# Substitutions in a minibinder against an RRM domain-containing protein

The starting design was a helical minibinder of 92 residues, modelled against an RRM domain-containing protein from Gnathostomata, the jawed vertebrates.

Target sequence: MVRDPRVGRIWTKSKELDLPIPKFKVDEQYVGPVPPKQVTFAKLNDNVREEFLRDMCKKYGEVEEVKILYNPKNKKHLGIAKVVFATVKGAKETVQHLHSTSVMGNIIHVVLDTKGA

Starting binder: HHHSNTPMARRLRRRARRLADRLMAYLRAQGNEAAAIRVDGFAEYMRDNDVTPDEALEIIENLIGMMRGVDRERVFRRLWRIAALAIEAHQQ

Here is the predicted structure of the unmutated complex.
């Protein structure tokens, strides 16, 4: 069965979400290649900020992006972050060394973002 | 915020946790541990923080935008249900 190309529209039932998902706009460079490897962090202490997370990860490989998920109103973050590495090796080493370790008192979870496909 | 400890609030929180666990199990069965642990963090955040429906919607949209390899429609509906239960629990 052909999948509906308007997946974003369906999942939110909102016209606004249709527009952002199929197009663009995520970045000016959206048409470029997909970043090589992405890692999810969870259970992060609220005091872990982007600079700390970047510094912690750069030991394992070149870091292209760090994004922490925040509540938009109070800037308290959800303990969840995304880190994108330039290489598969950097992502895998980060998972291997950091998963289930203690960072600022929290035992953090670190896993590769597989495509599931 | 754990302000409310009424029997109804506790029931709503238990139901929200059950839905989160089921969504996590579904994601793990698909081989997507990264998505599963994001759901866990989301459920804990919604349990511990009183957020508005608009805030919850924005958090869910950002959370799904960070996920790869998921059926976004299915994940959204389940996250929204978890959020709705948590929000209601805070209002008890």
């Amino acid at each position: 069965m052909v999948r509906d190309p308007r997946v974003g529209r369906i999942w939110t039932k909102s016209k606004e979400l249709d527009l952002p998902i199929p197009k663009f706009k995520v970045d000016e460079q959206y048409v470029g290649p997909v970043p090589p490897k992405q890692v999810t962090f969870a259970k992060l202490n609220d005091n872990v900020r982007e600079e700390f997370l970047r510094d912690m990860c750069k030991k394992y490989g070149e870091v292209e992006e760090v994004k922490i998920l925040y509540n938009p109103k109070n800037k308290k973050h959800l303990g969840i972050a995304k880190v994108v590495f330039a290489t598969v090796k950097g992502a895998k080493e980060t998972v291997q060394h950091l998963h289930s370790t203690s960072v600022m008192g929290n035992i953090i979870h670190v896993v590769l973002d597989t495509k599931g496909a | 915020h754990h302000h409310s400890n009424t029997p109804m609030a506790r029931r709503l929180r238990r139901r929200a946790r059950r839905l989160a666990d089921r969504l996590m199990a579904y994601l793990r069965a698909q081989g997507n541990e990264a998505a599963a642990i994001r759901v866990d963090g989301f459920a804990e955040y919604m349990r511990d923080n009183d957020v508005t429906p608009d805030e919850a919607l924005e958090i869910i949209e950002n959370l799904i935008g960070m996920m790869r390899g998921v059926d976004r429609e299915r994940v959204f509906r389940r996250l929204w249900r978890i959020a709705a239960l948590a929000i209601e629990a805070h209002q008890q």

The binder lay across the target's strands and adjoining loops. On binder helix 2, Ile37 packed against the target's Thr40, Ala42 and Val111, while Arg38 formed a salt bridge with the target's Asp113. The binder's Asp40 and Glu44 paired with target Lys43, and its Tyr45 and Asn49 hydrogen-bonded to target Asn71 and Lys76, respectively. From helix 3, Asn62, Leu63 and Met66 gathered around the target's Leu69, and helix 4 touched the target's Trp11.

All structures and binding effects here are computational estimates that only experiments could confirm. Each trial made substitutions in the reference, the best binder up to that point, and was compared with it.

## 1. Positions 45 and 51

Changing tyrosine 45 to lysine and valine 51 to leucine was predicted to destabilize the complex, and no reliable pose emerged. Tyr45 had hydrogen-bonded to the target's Asn71 and packed on its Leu78, whereas Val51, in a loop, only grazed Asn71. Replacing a ring with a positive charge near a lysine-rich target loop is a plausible cause, but the substitutions were not tested separately.

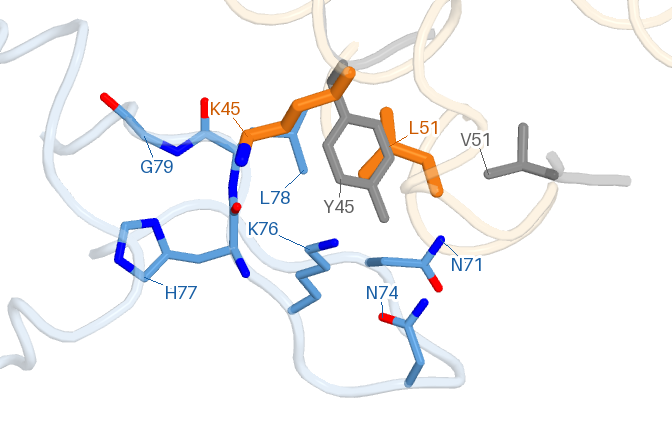
Tyrosine 45 to lysine and valine 51 to leucine, laid onto the earlier pose near target Asn71 and Leu78, with old side chains gray, new ones orange and target residues blue. Each close-up shows one of several predicted models, with close polar atoms joined by dashes; the text follows the consensus of the predictions, so the two can differ.

## 2. Position 62

With asparagine 62 changed to leucine, predicted binding was about the same. This helix 3 position moved from the target's Leu69 to its Pro72 as the pose shifted. The binder's Leu63 lost target Leu69 and its Met66 lost target Ala81, while its Phe76 gained target Ile21. The greasier side chain seems to have traded contacts without a net benefit.

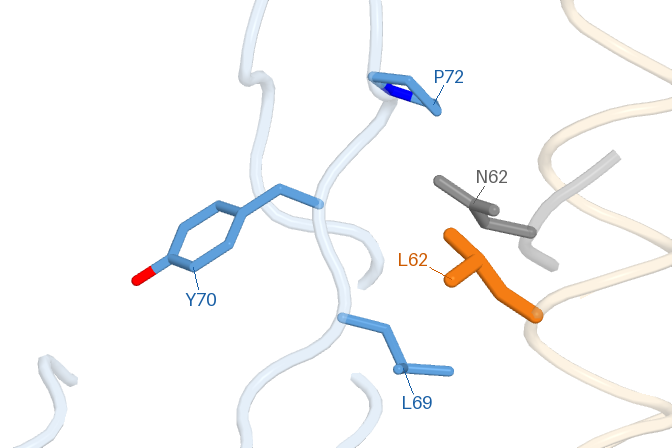
Asparagine 62 to leucine, with target Leu69, Tyr70 and Pro72.

## 3. Position 32

Substituting asparagine 32 to serine left predicted stability essentially unchanged. The loop asparagine had brushed the target's Thr114, and serine lay just as lightly against its Lys115 and Gly116. The pose shifted and added contacts with the target's Leu19, Phe24 and Tyr30, but these brought no evident advantage.

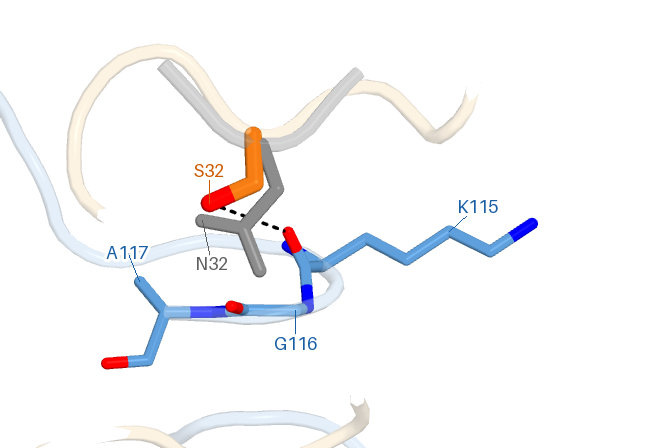
Asparagine 32 to serine near target Lys115 and Gly116, with the old binder laid onto the new pose.

## 4. Positions 58 and 76

Predicted binding was weaker after changing glutamate 58 to asparagine and phenylalanine 76 to leucine, and the binder could not be placed with confidence. Glu58 on helix 3 had rested on the target's Pro72, and Phe76 on helix 4 against its Trp11. Losing either a negative charge near the basic loop or an aromatic contact could have been responsible.

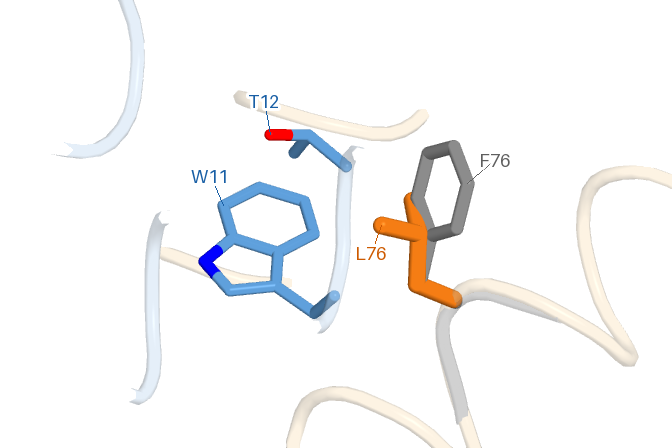
Phenylalanine 76 to leucine, laid onto the earlier pose beside target Trp11 and Thr12.

## 5. Position 62

Changing asparagine 62 to tyrosine was predicted to destabilize the complex. Asparagine had packed on the target's Leu69, but the variant had no dependable pose from which to read new contacts. Since leucine had been tolerated, the larger, rigid ring may have been too bulky for this spot.

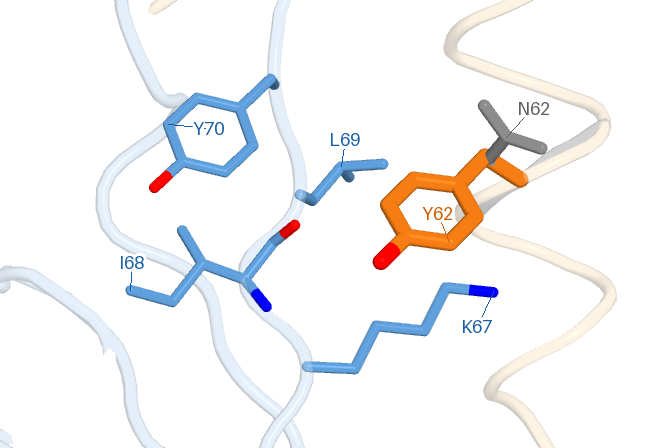
Asparagine 62 to tyrosine, laid onto the earlier pose near target Lys67, Ile68 and Leu69.

## 6. Positions 40 and 57

Together, aspartate 40 to glutamate and leucine 57 to glutamate were predicted to stabilize the complex. The longer acid on helix 2 kept the salt bridge to the target's Lys43. On helix 3, Leu57 had lacked a steady partner, whereas Glu57 packed on the target's Pro22. That contact or the added negative charge may have helped, though neither substitution could be credited alone. Both entered the reference.

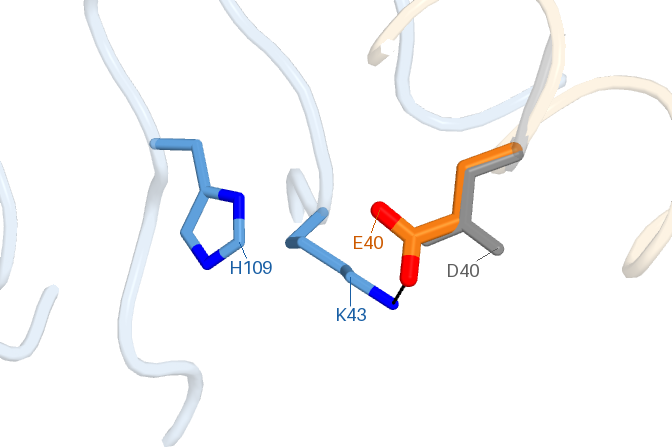
Aspartate 40 to glutamate beside target Lys43 and His109, with the old binder laid onto the new pose.

## 7. Position 38

Changing arginine 38 to methionine made predicted binding much stronger. Arginine, on helix 2, had hydrogen-bonded to the target's Thr40 and formed a salt bridge with its Asp113. Methionine gave up both but kept the packing on target Thr40 and Ile80. A likely reading is that holding a charge against these strand residues, away from water, cost more than the polar bonds repaid. Met38 was carried forward.

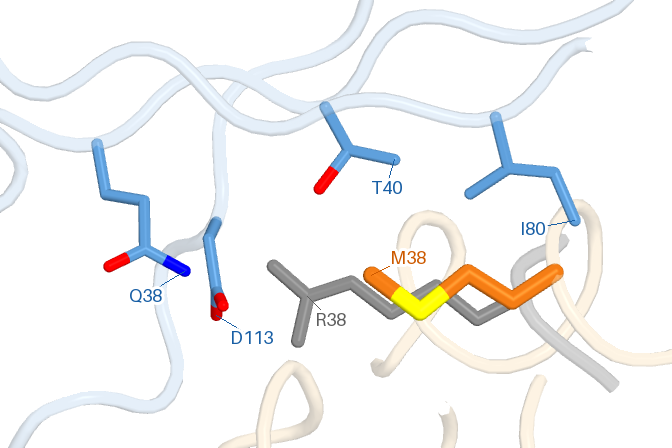
Arginine 38 to methionine, with target Gln38, Thr40, Ile80 and Asp113.

## 8. Position 66

Predicted binding was weaker with methionine 66 changed to arginine. From helix 3, methionine had packed on the target's Leu69, Ala81 and Lys82. Arginine gained a backbone hydrogen bond with Lys82 but lost Ala81 and brought its charge close to the target's Lys67. The pose shifted, and binder Leu63 lost target Leu69. Repulsion and disturbed packing probably outweighed the new contacts.

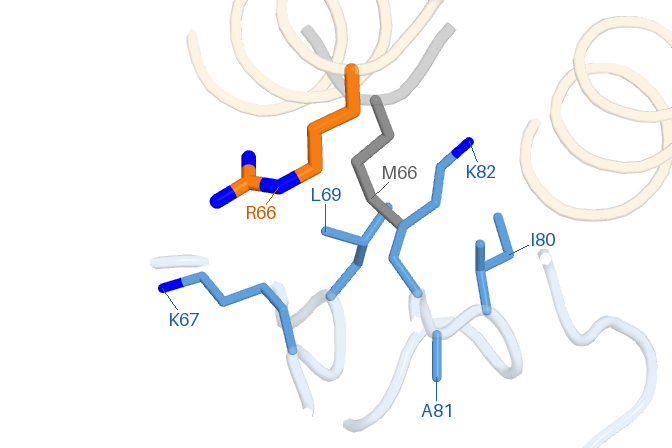
Arginine in place of methionine 66, among target Lys67, Leu69, Ala81 and Lys82.

## 9. Positions 55 and 68

The pair glutamate 55 to lysine and arginine 68 to lysine was predicted to destabilize the complex. Glu55 on helix 3 had packed against the target's Lys73, which its replacement scarcely reached in the shifted pose. In the binder's loop, Lys68 kept target Asp113 and Lys115 but lost arginine's contacts with target Gln38 and Gly116, including a hydrogen bond to Gln38. Reversing the charge beside Lys73 may have hurt, but this was not isolated.

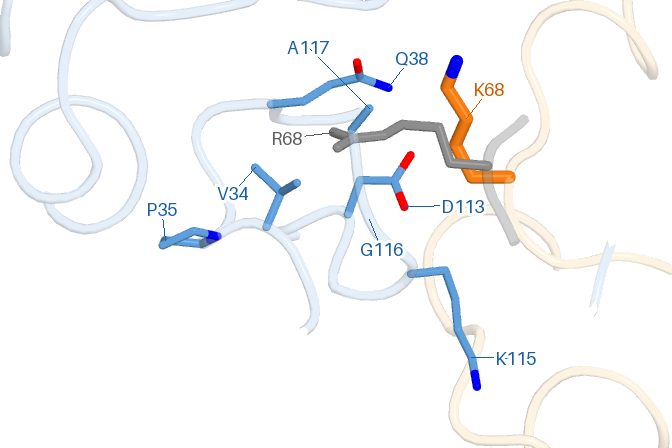
Arginine 68 to lysine, with target Gln38, Asp113, Lys115 and Gly116.

## 10. Positions 73 and 76

Changing glutamate 73 to methionine and phenylalanine 76 to valine had little effect on predicted binding. Neither helix 4 position held a steady target contact in the current reference. After a shift in pose, Met73 skimmed the target's Val26, and Val76 packed on its Phe24 and Val26. These contacts outside the main site appeared to add little.

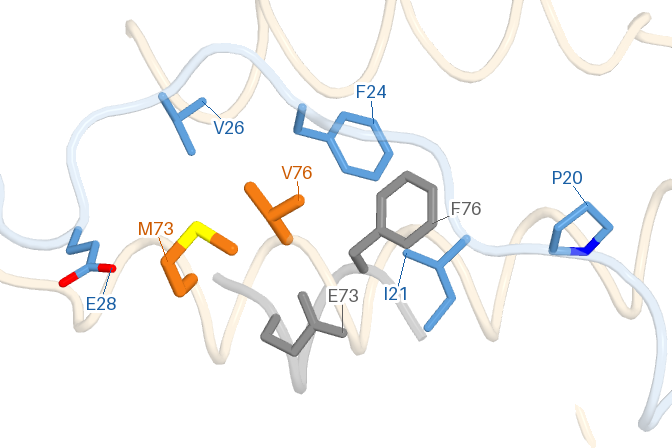
Glutamate 73 to methionine and phenylalanine 76 to valine, near target Phe24 and Val26.

## 11. Position 55

Shortening glutamate 55 to aspartate was predicted to leave stability much as it was. Aspartate still packed on the target's Lys73 and also met its Pro72. With the negative charge preserved, the exact length of the side chain seemed unimportant.

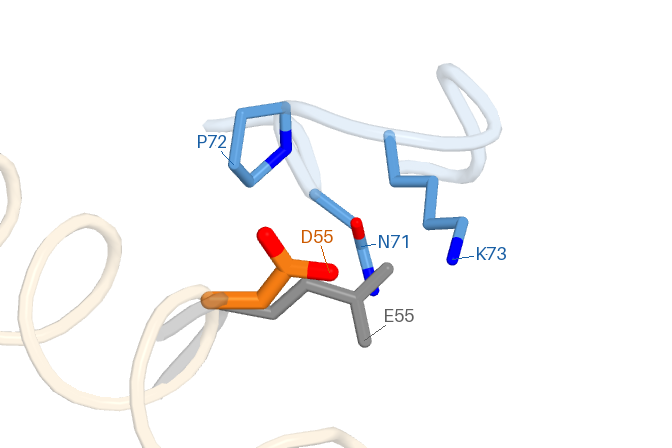
Glutamate 55 to aspartate by target Pro72 and Lys73, with the old binder laid onto the new pose.

## 12. Position 66

Substituting methionine 66 to tyrosine gave weaker predicted binding. In a shifted pose, tyrosine packed on the target's Lys67, Ile68 and Leu69 and hydrogen-bonded to the backbone of Ile68. It no longer reached target Ala81 and Lys82 as methionine had. Satisfying the hydroxyl may have drawn the ring away from that patch.

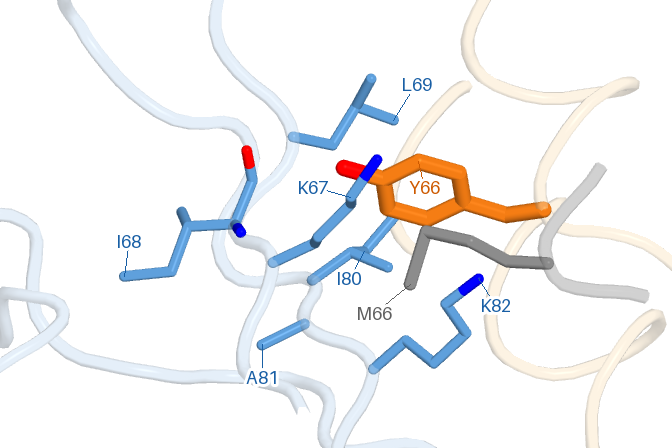
Methionine 66 to tyrosine, with target Ile68, Leu69, Ala81 and Lys82.

## 13. Positions 66 and 76

With methionine 66 to phenylalanine and phenylalanine 76 to tyrosine, predicted binding was similar to that of the reference. The pose shifted, but Phe66 retained the target's Leu69, Ala81 and Lys82 and added its Lys67, Ile68 and Ile80. Binder Asn62 also settled on target Leu69, while position 76 remained without a steady partner. The comparison with trial 12 suggests that position 66 could accept a ring without a hydroxyl, although the second substitution leaves some doubt.

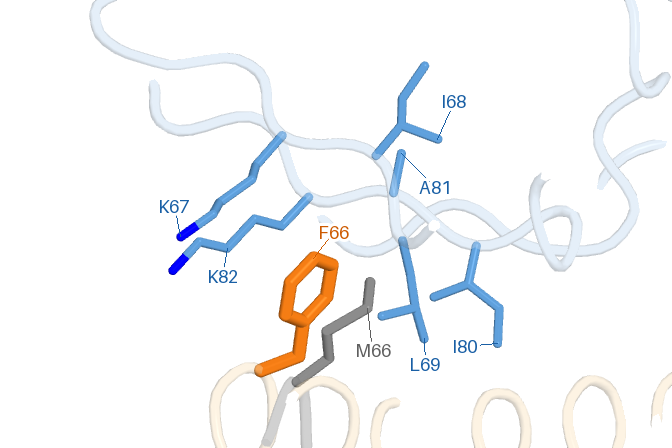
Methionine 66 to phenylalanine, with target Lys67, Leu69, Ile80, Ala81 and Lys82.

## 14. Positions 33 and 55

Changing glutamate 33 to asparagine and glutamate 55 to arginine was predicted to destabilize the complex. On helix 2, Asn33 kept only a trace of glutamate's packing on the target's Val111. Arg55 spread from the target's Lys73 onto its Asn71 and Pro72, and binder Ile59 gained target Leu78. As in trial 9, a positive charge at position 55 accompanied a loss, but the lost packing at position 33 could also explain it.

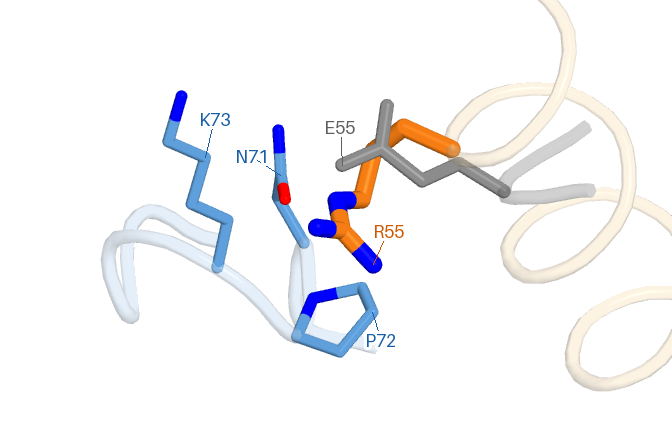
Glutamate 55 to arginine, against target Asn71, Pro72 and Lys73.

## 15. Position 38

Predicted binding hardly changed with methionine 38 to tyrosine. The pose shifted, and tyrosine packed on the target's Thr40 and Ile80 as methionine had, adding a hydrogen bond to Thr40. Alongside trial 7, this suggests that uncharged packing mattered more here than that bond.

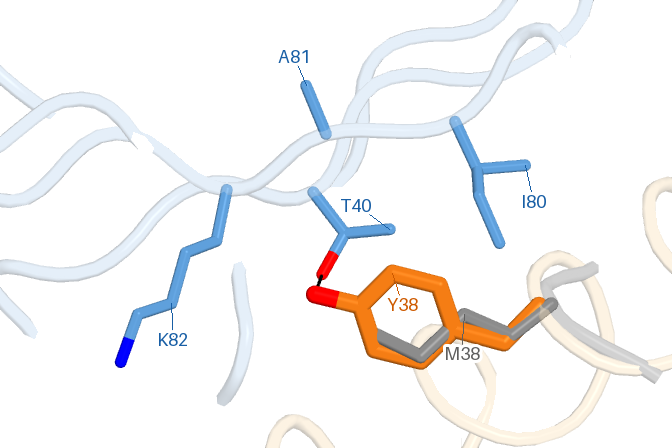
Methionine 38 to tyrosine, beside target Thr40 and Ile80.

## 16. Position 72

Changing arginine 72 to tyrosine was predicted to be roughly neutral. Neither side chain made lasting contact with the target from this helix 4 position. A shift in pose brought binder Pro53 and Ile87 onto the target's Trp11, without apparent benefit.

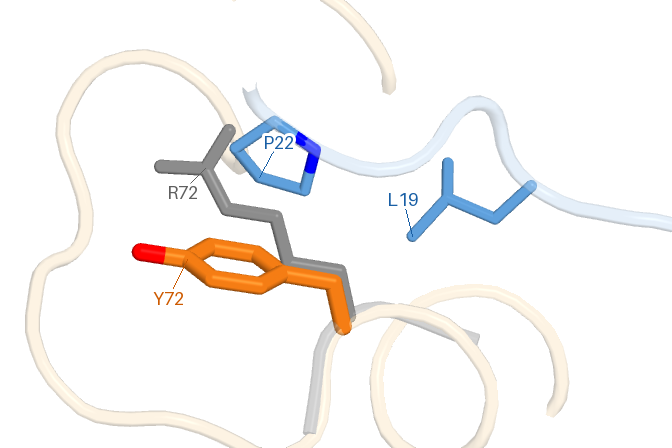
Arginine 72 to tyrosine, with target Leu19 and Pro22 and the old binder laid onto the new pose.

## 17. Position 68

The substitution arginine 68 to proline left predicted binding about level. Proline lost the hydrogen bond and packing with the target's Gln38 but stayed against its Asp113, Lys115 and Gly116. Binder Gly31 gained a backbone hydrogen bond with target Thr114. Arginine's bond to Gln38 therefore looked dispensable, or at least replaceable.

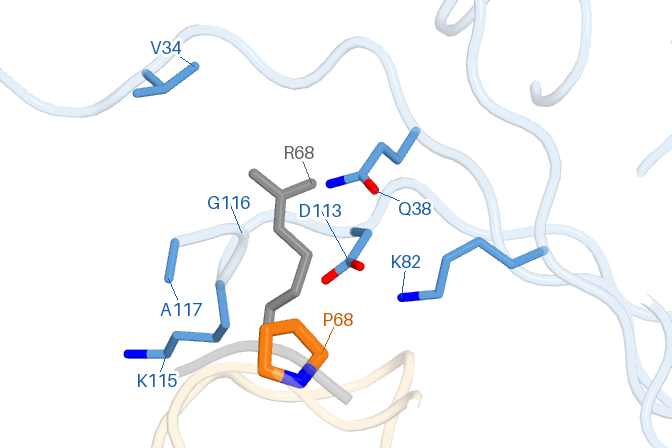
Arginine 68 to proline, with target Gln38, Asp113, Lys115 and Gly116.

## 18. Position 62

Changing asparagine 62 to aspartate was predicted to stabilize the complex. Asparagine had only grazed the target's Leu69 in this reference, whereas aspartate packed on it, although binder Met38 lost target Ile80. Unlike the leucine and tyrosine tried earlier, aspartate kept the original size and added a negative charge. That may have suited the lysine-rich surroundings, though it formed no salt bridge. Asp62 joined the reference.

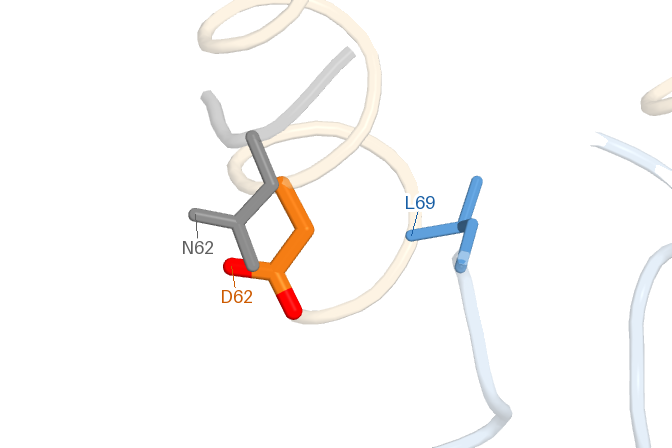
Asparagine 62 to aspartate, next to target Leu69.

## 19. Positions 40 and 68

With glutamate 40 to glutamine and arginine 68 to leucine, predicted binding was essentially unchanged. Glu40 by now only brushed the target's Lys43, as did Gln40. Leu68 removed a positive charge near the target's Lys82 and packed on its Gln38, Asp113 and Gly116. In the shifted pose, binder Met66 gained a backbone hydrogen bond with target Gln38, while binder Asp62 lost target Leu69. Gains and losses may have cancelled.

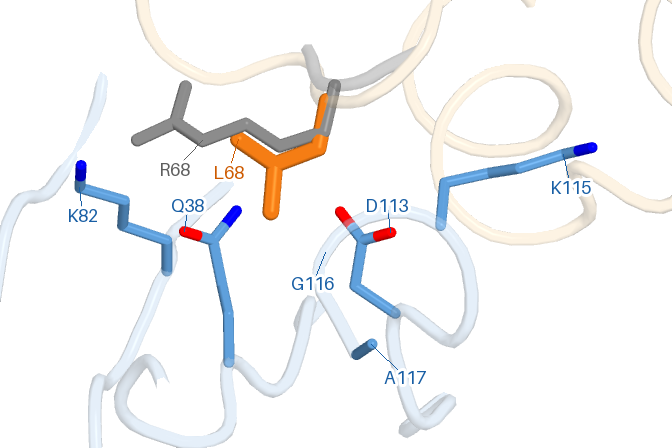
Arginine 68 to leucine, with target Gln38, Lys82, Asp113 and Gly116.

## The final design

The best design was the reference from trial 18, which carried arginine 38 to methionine, aspartate 40 to glutamate, leucine 57 to glutamate and asparagine 62 to aspartate. Its predicted binding was much stronger than that of the start, and its interface was modelled with confidence. Glu40 and Glu57 held no firm target contacts in that model, so their joint benefit remained partly unexplained.

Final binder: HHHSNTPMARRLRRRARRLADRLMAYLRAQGNEAAAIMVEGFAEYMRDNDVTPDEAEEIIEDLIGMMRGVDRERVFRRLWRIAALAIEAHQQ

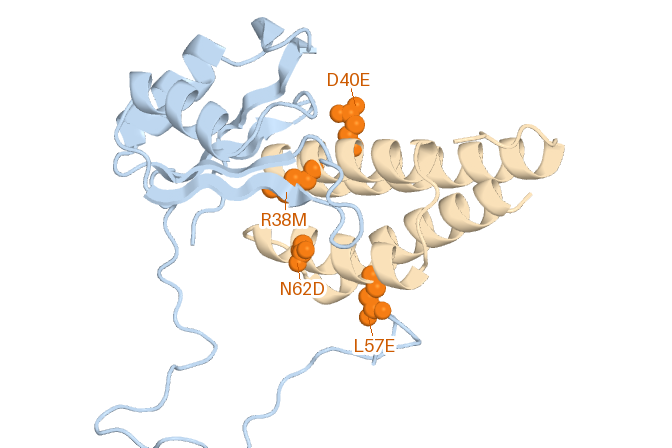
The whole final complex, with the target pale blue, the binder pale orange and side chains that differ from the start as orange spheres.

## What the predictions favored

The predictions favored uncharged packing on the target's strands. Binder Ala34, Ile37 and Met38 covered target Thr40, with Ile37 also reaching target Ala42 and Val111. Position 38 did best with methionine or tyrosine, even at the cost of arginine's salt bridge. Binder Leu63 and Met66 held target Leu69, and position 66 suited a nonpolar side chain that also reached target Ala81 and Lys82: methionine, or probably phenylalanine.

Around this core, the predictions favored acidic and polar partners for a lysine-rich surface. These included a small acid at binder position 62 and either acid at position 55, beside target Lys73. Binder Glu44 paired with target Lys43, and binder Tyr45 and Asn49 bonded to target Asn71 and Lys76, though none was varied alone. Binder positions 32, 68 and 72 tolerated change, and extra contacts outside the main site offered little on their own.

The choices to avoid were arginine at binder positions 38 and 66 and tyrosine at 62 and 66. On the weaker evidence of paired substitutions, the predictions also disfavored positive charges at 45 and 55.